Interviewer: The surface this nanobody covers is a patch of strands and loops on Immunity protein 42 of a Providencia polymorphic toxin system.

The target: MSKNESWGNEKFVYGYCDFENYWGEDLSHVVLTHFVSGYFDITKKLLTSKEIYDIPNKAELKKVFTILFERNKIDSYDFWSLKLVTKSGEVYETKEPLRCTISIDDSEFVILGINGDAKTFYIAFSVMIGCNVKLEKVD

The starting binder: EVQLVESGGGLVQPGGSLTLSCAASGFTFSDGLMAWYRQAPGKKRELVAFIGNDGVFVYMDSVKGRFTISRDNAKNSVYLQMNSLRAEDTAVYYCAAKTNQIDKISWGQGTLVTVSS

Co-folded model of the target and the binder:
């Protein structure tokens, strides 16, 4: 093994995310975007964007999104965006990316969700406290 | 300075109930993202329940249907109603808080729940 060779996961960690739909109606699709950025280095890194389709109301889908984040949290913050489209044709999305930091200990337990009464996108972790943000209707 | 003070822990028989309370101060409570965590001896601290500032809540699978998280913004308090308690629920329970703008988590001192015959 080369002394200079970097092992693939030493710098980066996968996050495996469940998704739950509590919007109050079936969804045509949901797009999740995640990236890493810093306060001093604002370059967006580790950008992941994935769309899932045909999500029934009250469905809880296991490990349907995979994101990549940095193990080293010096100048490293996690940002999340979500867009949903209902079967009735309404579109809601995050206005700005939500900063919500994930830790290495959360890699196997991330719950992403949406709530139709509150009009929010929320994230829950096993170790870090989660976050939530309003989703705004797109006309 | 953020302060979180838990209460309501104790010894209870299997199948019993307890209500945990967390009194919060030092921040605008209505902006708080709140959670209960627990740590059993020799185990990692784990999430029990999360409640967002809009009242949206999330539970870990092992407590769904048995535990209820709630908040009362008028009293700056978060609650965990624990029903149908099992020996495996024995742990120190911690209240935790942050806001969307700050990643730092504030922790309470913990309250011990023991479920034993």

How do they meet?

Designer: Largely along target residues Tyr122 to Asn132, numbering each chain sequentially. All structures and binding changes here are computed predictions, not measurements. Each step modifies the incumbent, the best binder so far.

Interviewer: Do methionine in place of Val58 and tyrosine in place of Lys98 give better affinity?

Designer: No, far poorer predicted affinity. Val58 rests against target Ile111, Tyr122 and Ala124, and Lys98 against Ile129. The variant cannot be placed reliably, and neither replacement can be singled out.

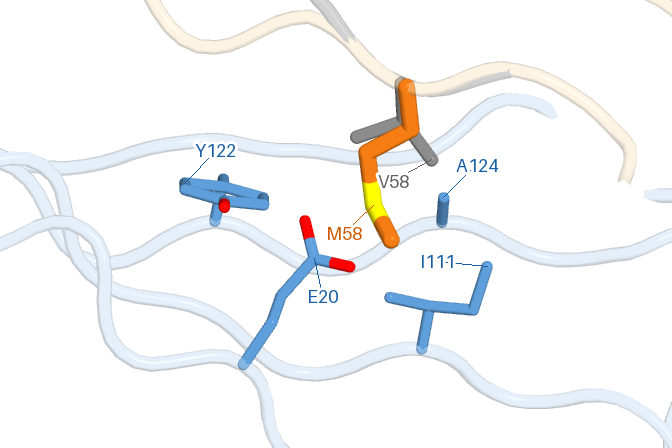
Methionine in place of Val58, overlaid on the earlier pose, with the old side chain gray, the new orange, and target Ile111, Tyr122 and Ala124 blue. These views use one predicted model apiece and draw its polar contacts as dashes; the discussion ignores those that don't recur across predictions.

Interviewer: What would you expect from valine in place of Lys98?

Designer: Probably much weaker binding, with no dependable pose. Short, branched valine may fail to reproduce lysine's flexible reach along target Ile129.

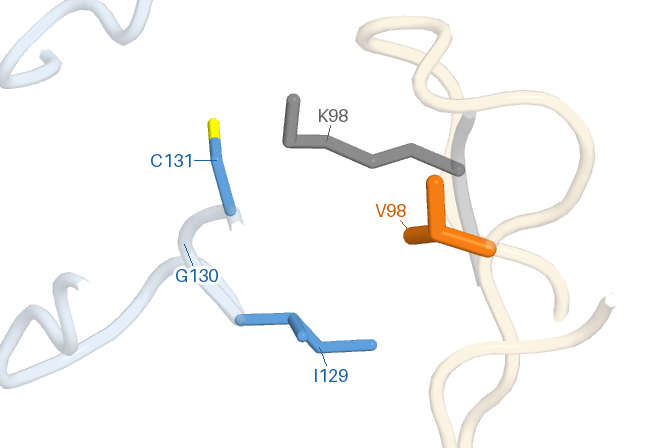
Valine in place of Lys98, near target Ile129, Gly130 and Cys131.

Interviewer: Would asparagine in place of Leu33, phenylalanine in place of Gly52 and alanine in place of Phe57 compromise the hold?

Designer: Unlikely; it probably tightens greatly, making this the incumbent. Gly52 only grazes target Asn132, whereas Phe52 lies against Tyr122, Gly130, Cys131 and Asn132. Asn33 gives up leucine's packing on target Cys131, and position 57 has no lasting contact either way. The new ring plausibly fills empty space, though this step doesn't isolate it.

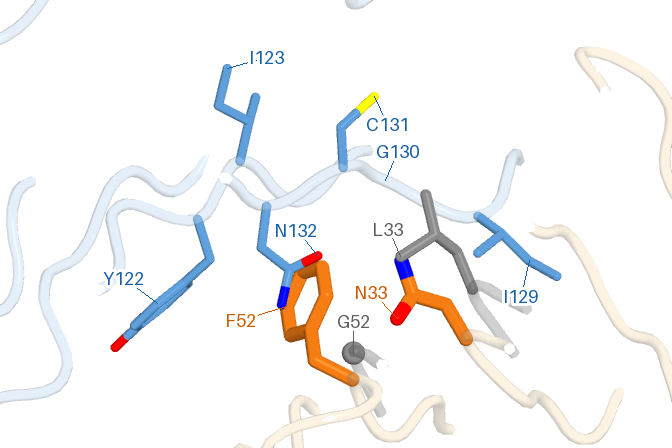
Phenylalanine in place of Gly52 and asparagine in place of Leu33, near target Tyr122 and Cys131.

Interviewer: Which way does affinity move with valine in place of Asn33 and lysine in place of Phe52?

Designer: Sharply downward, in the prediction. Trading the ring on target Tyr122 for a charged chain could be costly, but the new geometry is uncertain.

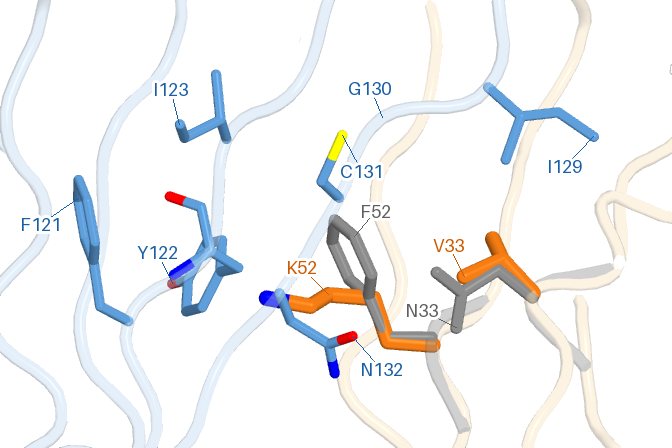
Lysine in place of Phe52 and valine in place of Asn33, overlaid on the earlier pose near target Tyr122 and Cys131.

Interviewer: True or false: histidine in place of Asn53 and tyrosine in place of Val56 change binding very little.

Designer: False; predicted binding deteriorates badly. Asn53 hydrogen-bonds to target Asn132, and Val56 sits against Asn115 and Tyr122. Rings might crowd this spot, though no trustworthy pose shows it.

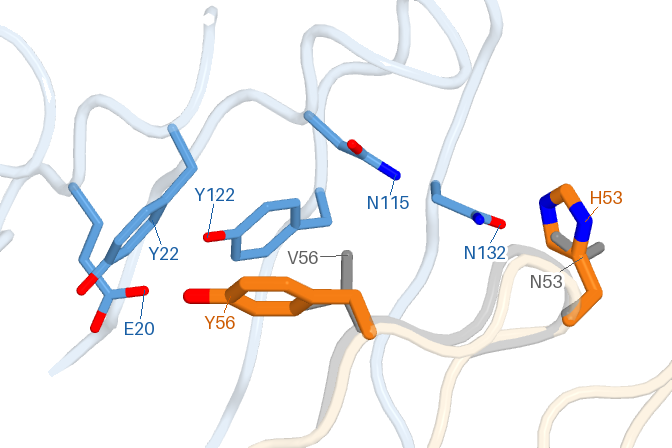
Tyrosine in place of Val56 and histidine in place of Asn53, overlaid on the earlier pose near target Tyr122 and Asn132.

Interviewer: Do glycine in place of Asp54, isoleucine in place of Val56 and glutamine in place of Asn100 strengthen binding?

Designer: No, modelled binding gets much weaker. Glycine cannot supply aspartate's side-chain hydrogen bonds to target Asn115 and Thr120, but with three replacements and an unsettled pose, the cause stays open.

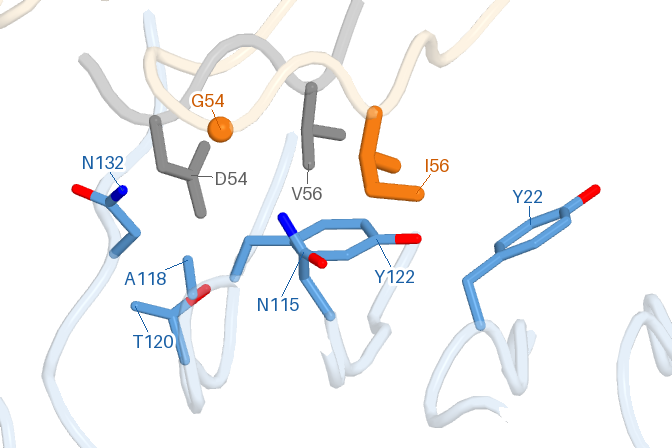
Isoleucine in place of Val56 and glycine in place of Asp54, near target Asn115, Thr120 and Tyr122.

Interviewer: Does aspartate in place of Asn53 give better affinity?

Designer: No, far poorer computed affinity. The hydrogen bond to target Asn132 disappears. Aspartate is similar in size but charged and lacks the amide's donor, suggesting this site prefers a neutral hydrogen-bonding partner.

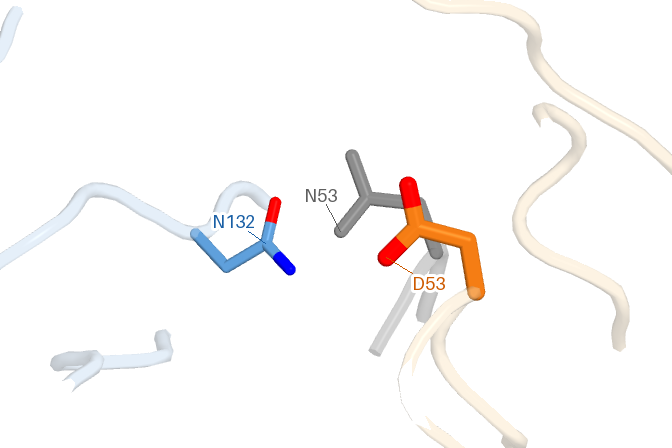
Aspartate in place of Asn53, beside target Asn132.

Interviewer: What should tyrosine in place of Gly32 do to binding?

Designer: Probably strengthen it, so Tyr32 joins the incumbent. Neither residue steadily touches the target from this CDR1 position. Elsewhere, binder Met60 gains contact with target Ser126, and binder Asn100 with Cys131, so the effect may be indirect.

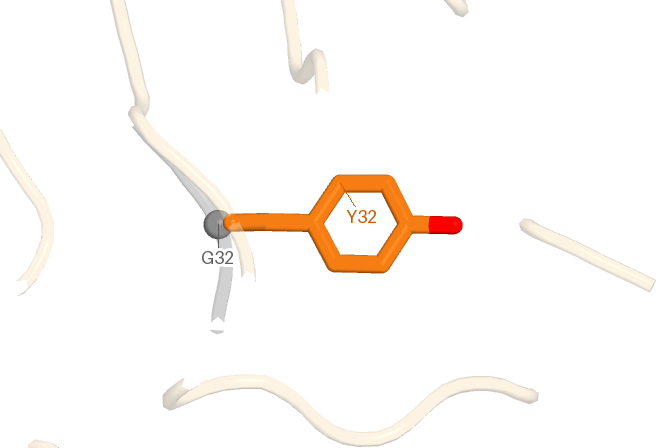
Tyrosine in place of Gly32, with no target residue close enough to draw.

Interviewer: Would leucine in place of both Asn53 and Val56 compromise the hold?

Designer: Yes, likely severely, leaving no credible pose. Leucine's side chain cannot hydrogen-bond to target Asn132, and may fit worse than valine beside Tyr122.

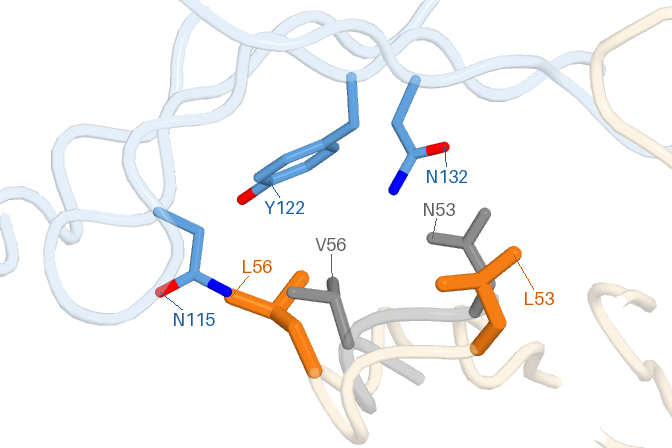
Leucine in place of Val56 and Asn53, near target Asn115, Tyr122 and Asn132.

Interviewer: Where does affinity go with proline in place of Asp103?

Designer: Downward, as modelled. This CDR3 aspartate forms a salt bridge with target Arg99, while proline merely brushes Met128. The lost charge pair is a likely cause, although proline also constrains the backbone.

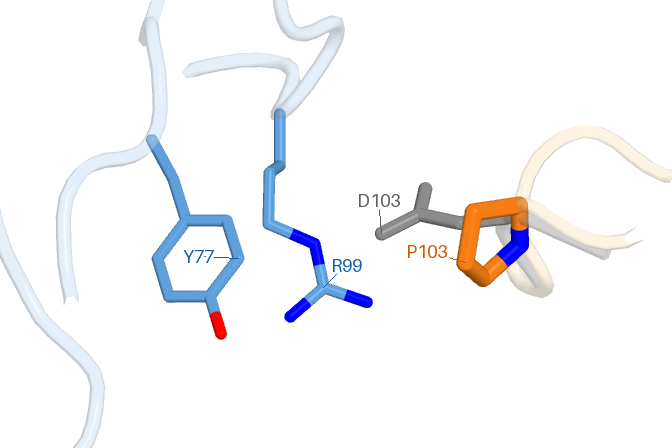
Proline in place of Asp103, near target Tyr77 and Arg99.

Interviewer: True or false: glutamate in place of Phe50, with arginine in place of both Asn53 and Lys98, changes little.

Designer: False; expected binding deteriorates greatly. Glu50 and Arg98 gain hydrogen bonds to the target's backbone, but Arg53 loses the bond to target Asn132. That loss, or placing glutamate against hydrophobic target Ile129, may outweigh the gains.

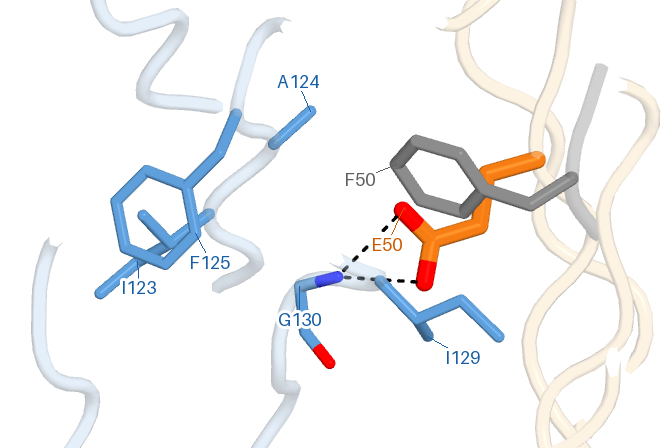
Glutamate in place of Phe50, near target Ala124, Ile129 and Gly130.

Interviewer: Do leucine in place of Phe52 and asparagine in place of Ile105 strengthen binding?

Designer: No, predicted binding gets far weaker. Leucine keeps target Tyr122 and Asn132 but loses Gly130 and Cys131. Asn105 adds hydrogen bonds to the target's backbone, yet its polar amide may suit target Met128 and Ile129 poorly.

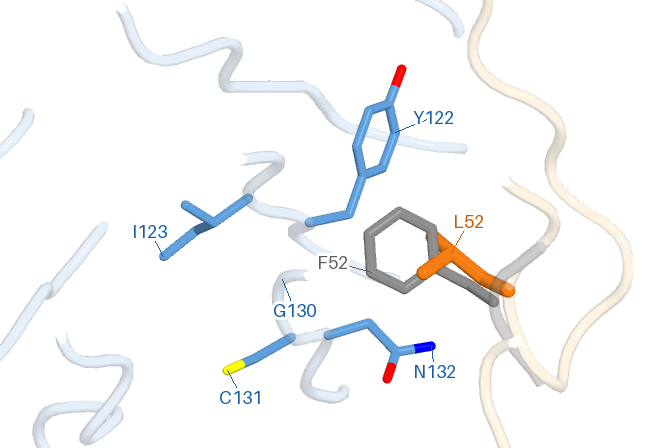
Leucine in place of Phe52, near target Tyr122, Gly130, Cys131 and Asn132.

Interviewer: Do threonine in place of Phe50 and leucine in place of Ile105 give better affinity?

Designer: Yes, better predicted affinity, and both enter the incumbent. Thr50 gives up packing on target Ala124 and Gly130, while Leu105 still covers Met128 and Ile129. Binder Val58 regains target Tyr122, and binder Lys64 forms a salt bridge with Glu60, but other contacts go. This exchange doesn't clearly explain the gain.

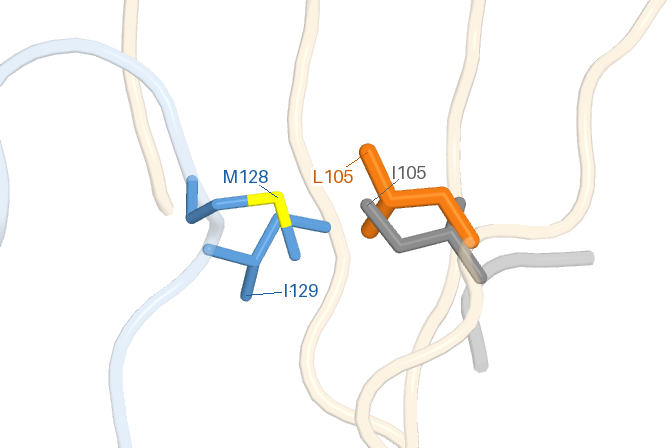
Leucine in place of Ile105, beside target Met128 and Ile129.

Interviewer: What do you expect from proline in place of Phe52 and serine in place of Thr99?

Designer: Probably much weaker binding. Thr99 has no stable target contact, so suspicion falls on losing the ring against target Tyr122, though the variant's placement is unresolved.

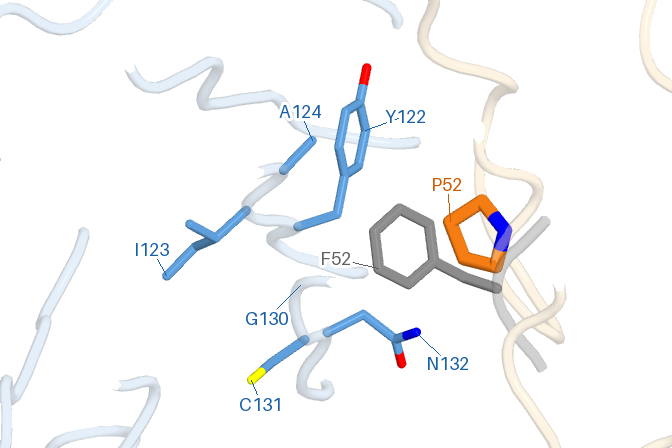
Proline in place of Phe52, near target Tyr122 and Cys131.

Interviewer: Would aspartate in place of Asn33, glutamate in place of Lys98 and isoleucine in place of Leu105 compromise the hold?

Designer: Yes, probably greatly. Position 33 loses its hydrogen bond to target Gly130's backbone, and positions 98 and 105 stop packing against Ile129. Two new negative charges may be poorly tolerated beside that hydrophobic residue.

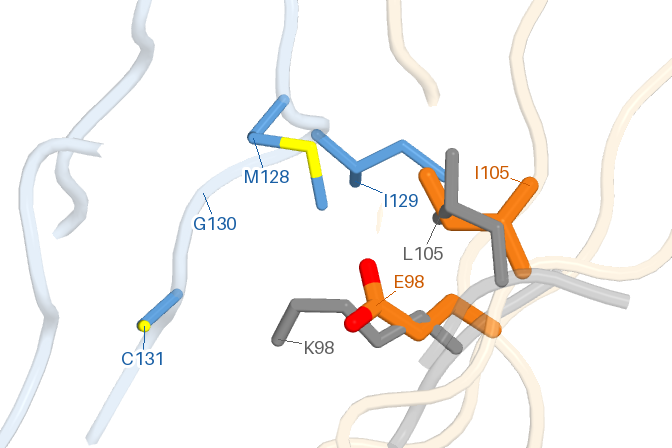
Glutamate in place of Lys98 and isoleucine in place of Leu105, near target Met128 and Ile129.

Interviewer: Which way does affinity move with serine in place of Asn53, tryptophan in place of Val58 and glycine in place of Gln101?

Designer: It is predicted to stay about level, so the incumbent stands. Serine preserves the hydrogen bond to target Asn132, tryptophan trades Tyr122 for Ser126, and glycine loses a backbone hydrogen bond to Arg99. Gains and losses may cancel.

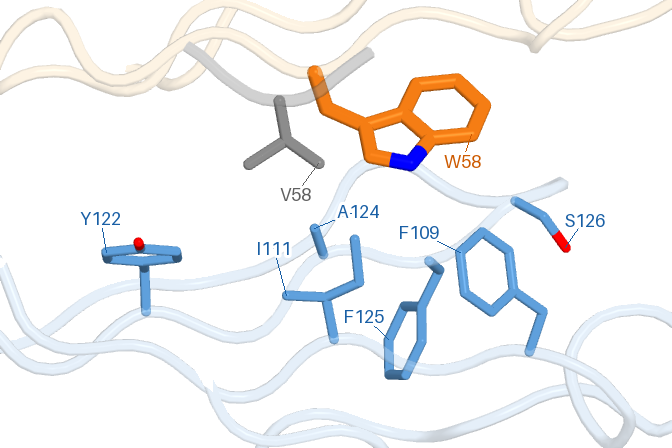
Tryptophan in place of Val58, near target Tyr122, Ala124 and Ser126.

Interviewer: True or false: lysine in place of Phe52 and threonine in place of Asn100 change little.

Designer: False; computed binding deteriorates steeply. Both original residues engage target Cys131 and Asn132, so that strand may lose two supports, though no reliable pose confirms it.

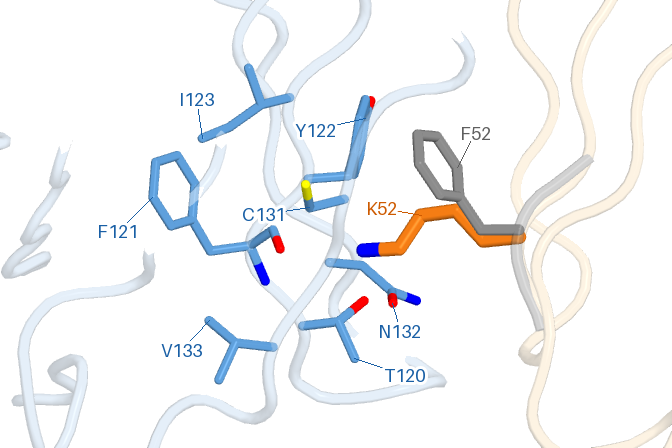
Lysine in place of Phe52, overlaid on the earlier pose near target Tyr122, Cys131 and Asn132.

Interviewer: Which design is best overall?

Designer: The one carrying Tyr32, Asn33, Thr50, Phe52, Ala57 and Leu105, predicted to bind far better than the start: EVQLVESGGGLVQPGGSLTLSCAASGFTFSDYNMAWYRQAPGKKRELVATIFNDGVAVYMDSVKGRFTISRDNAKNSVYLQMNSLRAEDTAVYYCAAKTNQIDKLSWGQGTLVTVSS

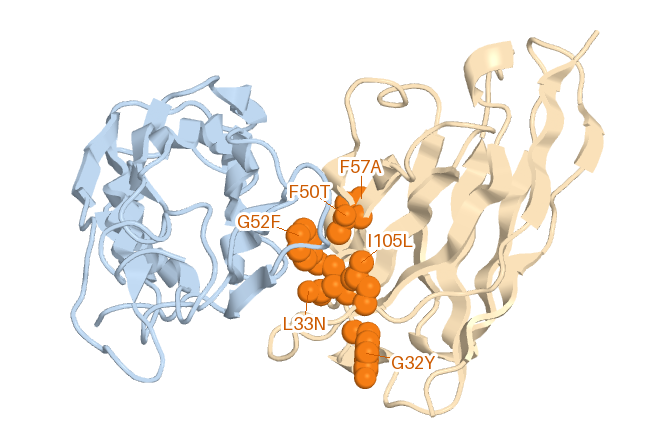
The final complex, target pale blue and binder pale orange, with side chains that differ from the start as orange spheres.

Interviewer: What does this target want from a binder?

Designer: The predictions favor covering target Met128 and Ile129 with a hydrophobic side chain like Leu105, keeping Lys98 against Ile129, and hydrogen-bonding that loop's backbone through binder Asn33 and Tyr37. In CDR2 they favor aromatic Phe52, a small neutral hydrogen-bonding residue at 53, and retaining Asp54 and Val56. Binder Tyr32 is preferred over glycine, and Asp103 over proline.

They disfavor valine at 98 and losing position 53's bond to target Asn132. Replacing Phe52, enlarging Val56, or adding acidic groups beside target Ile129 also looks risky, although that evidence comes only from combined replacements.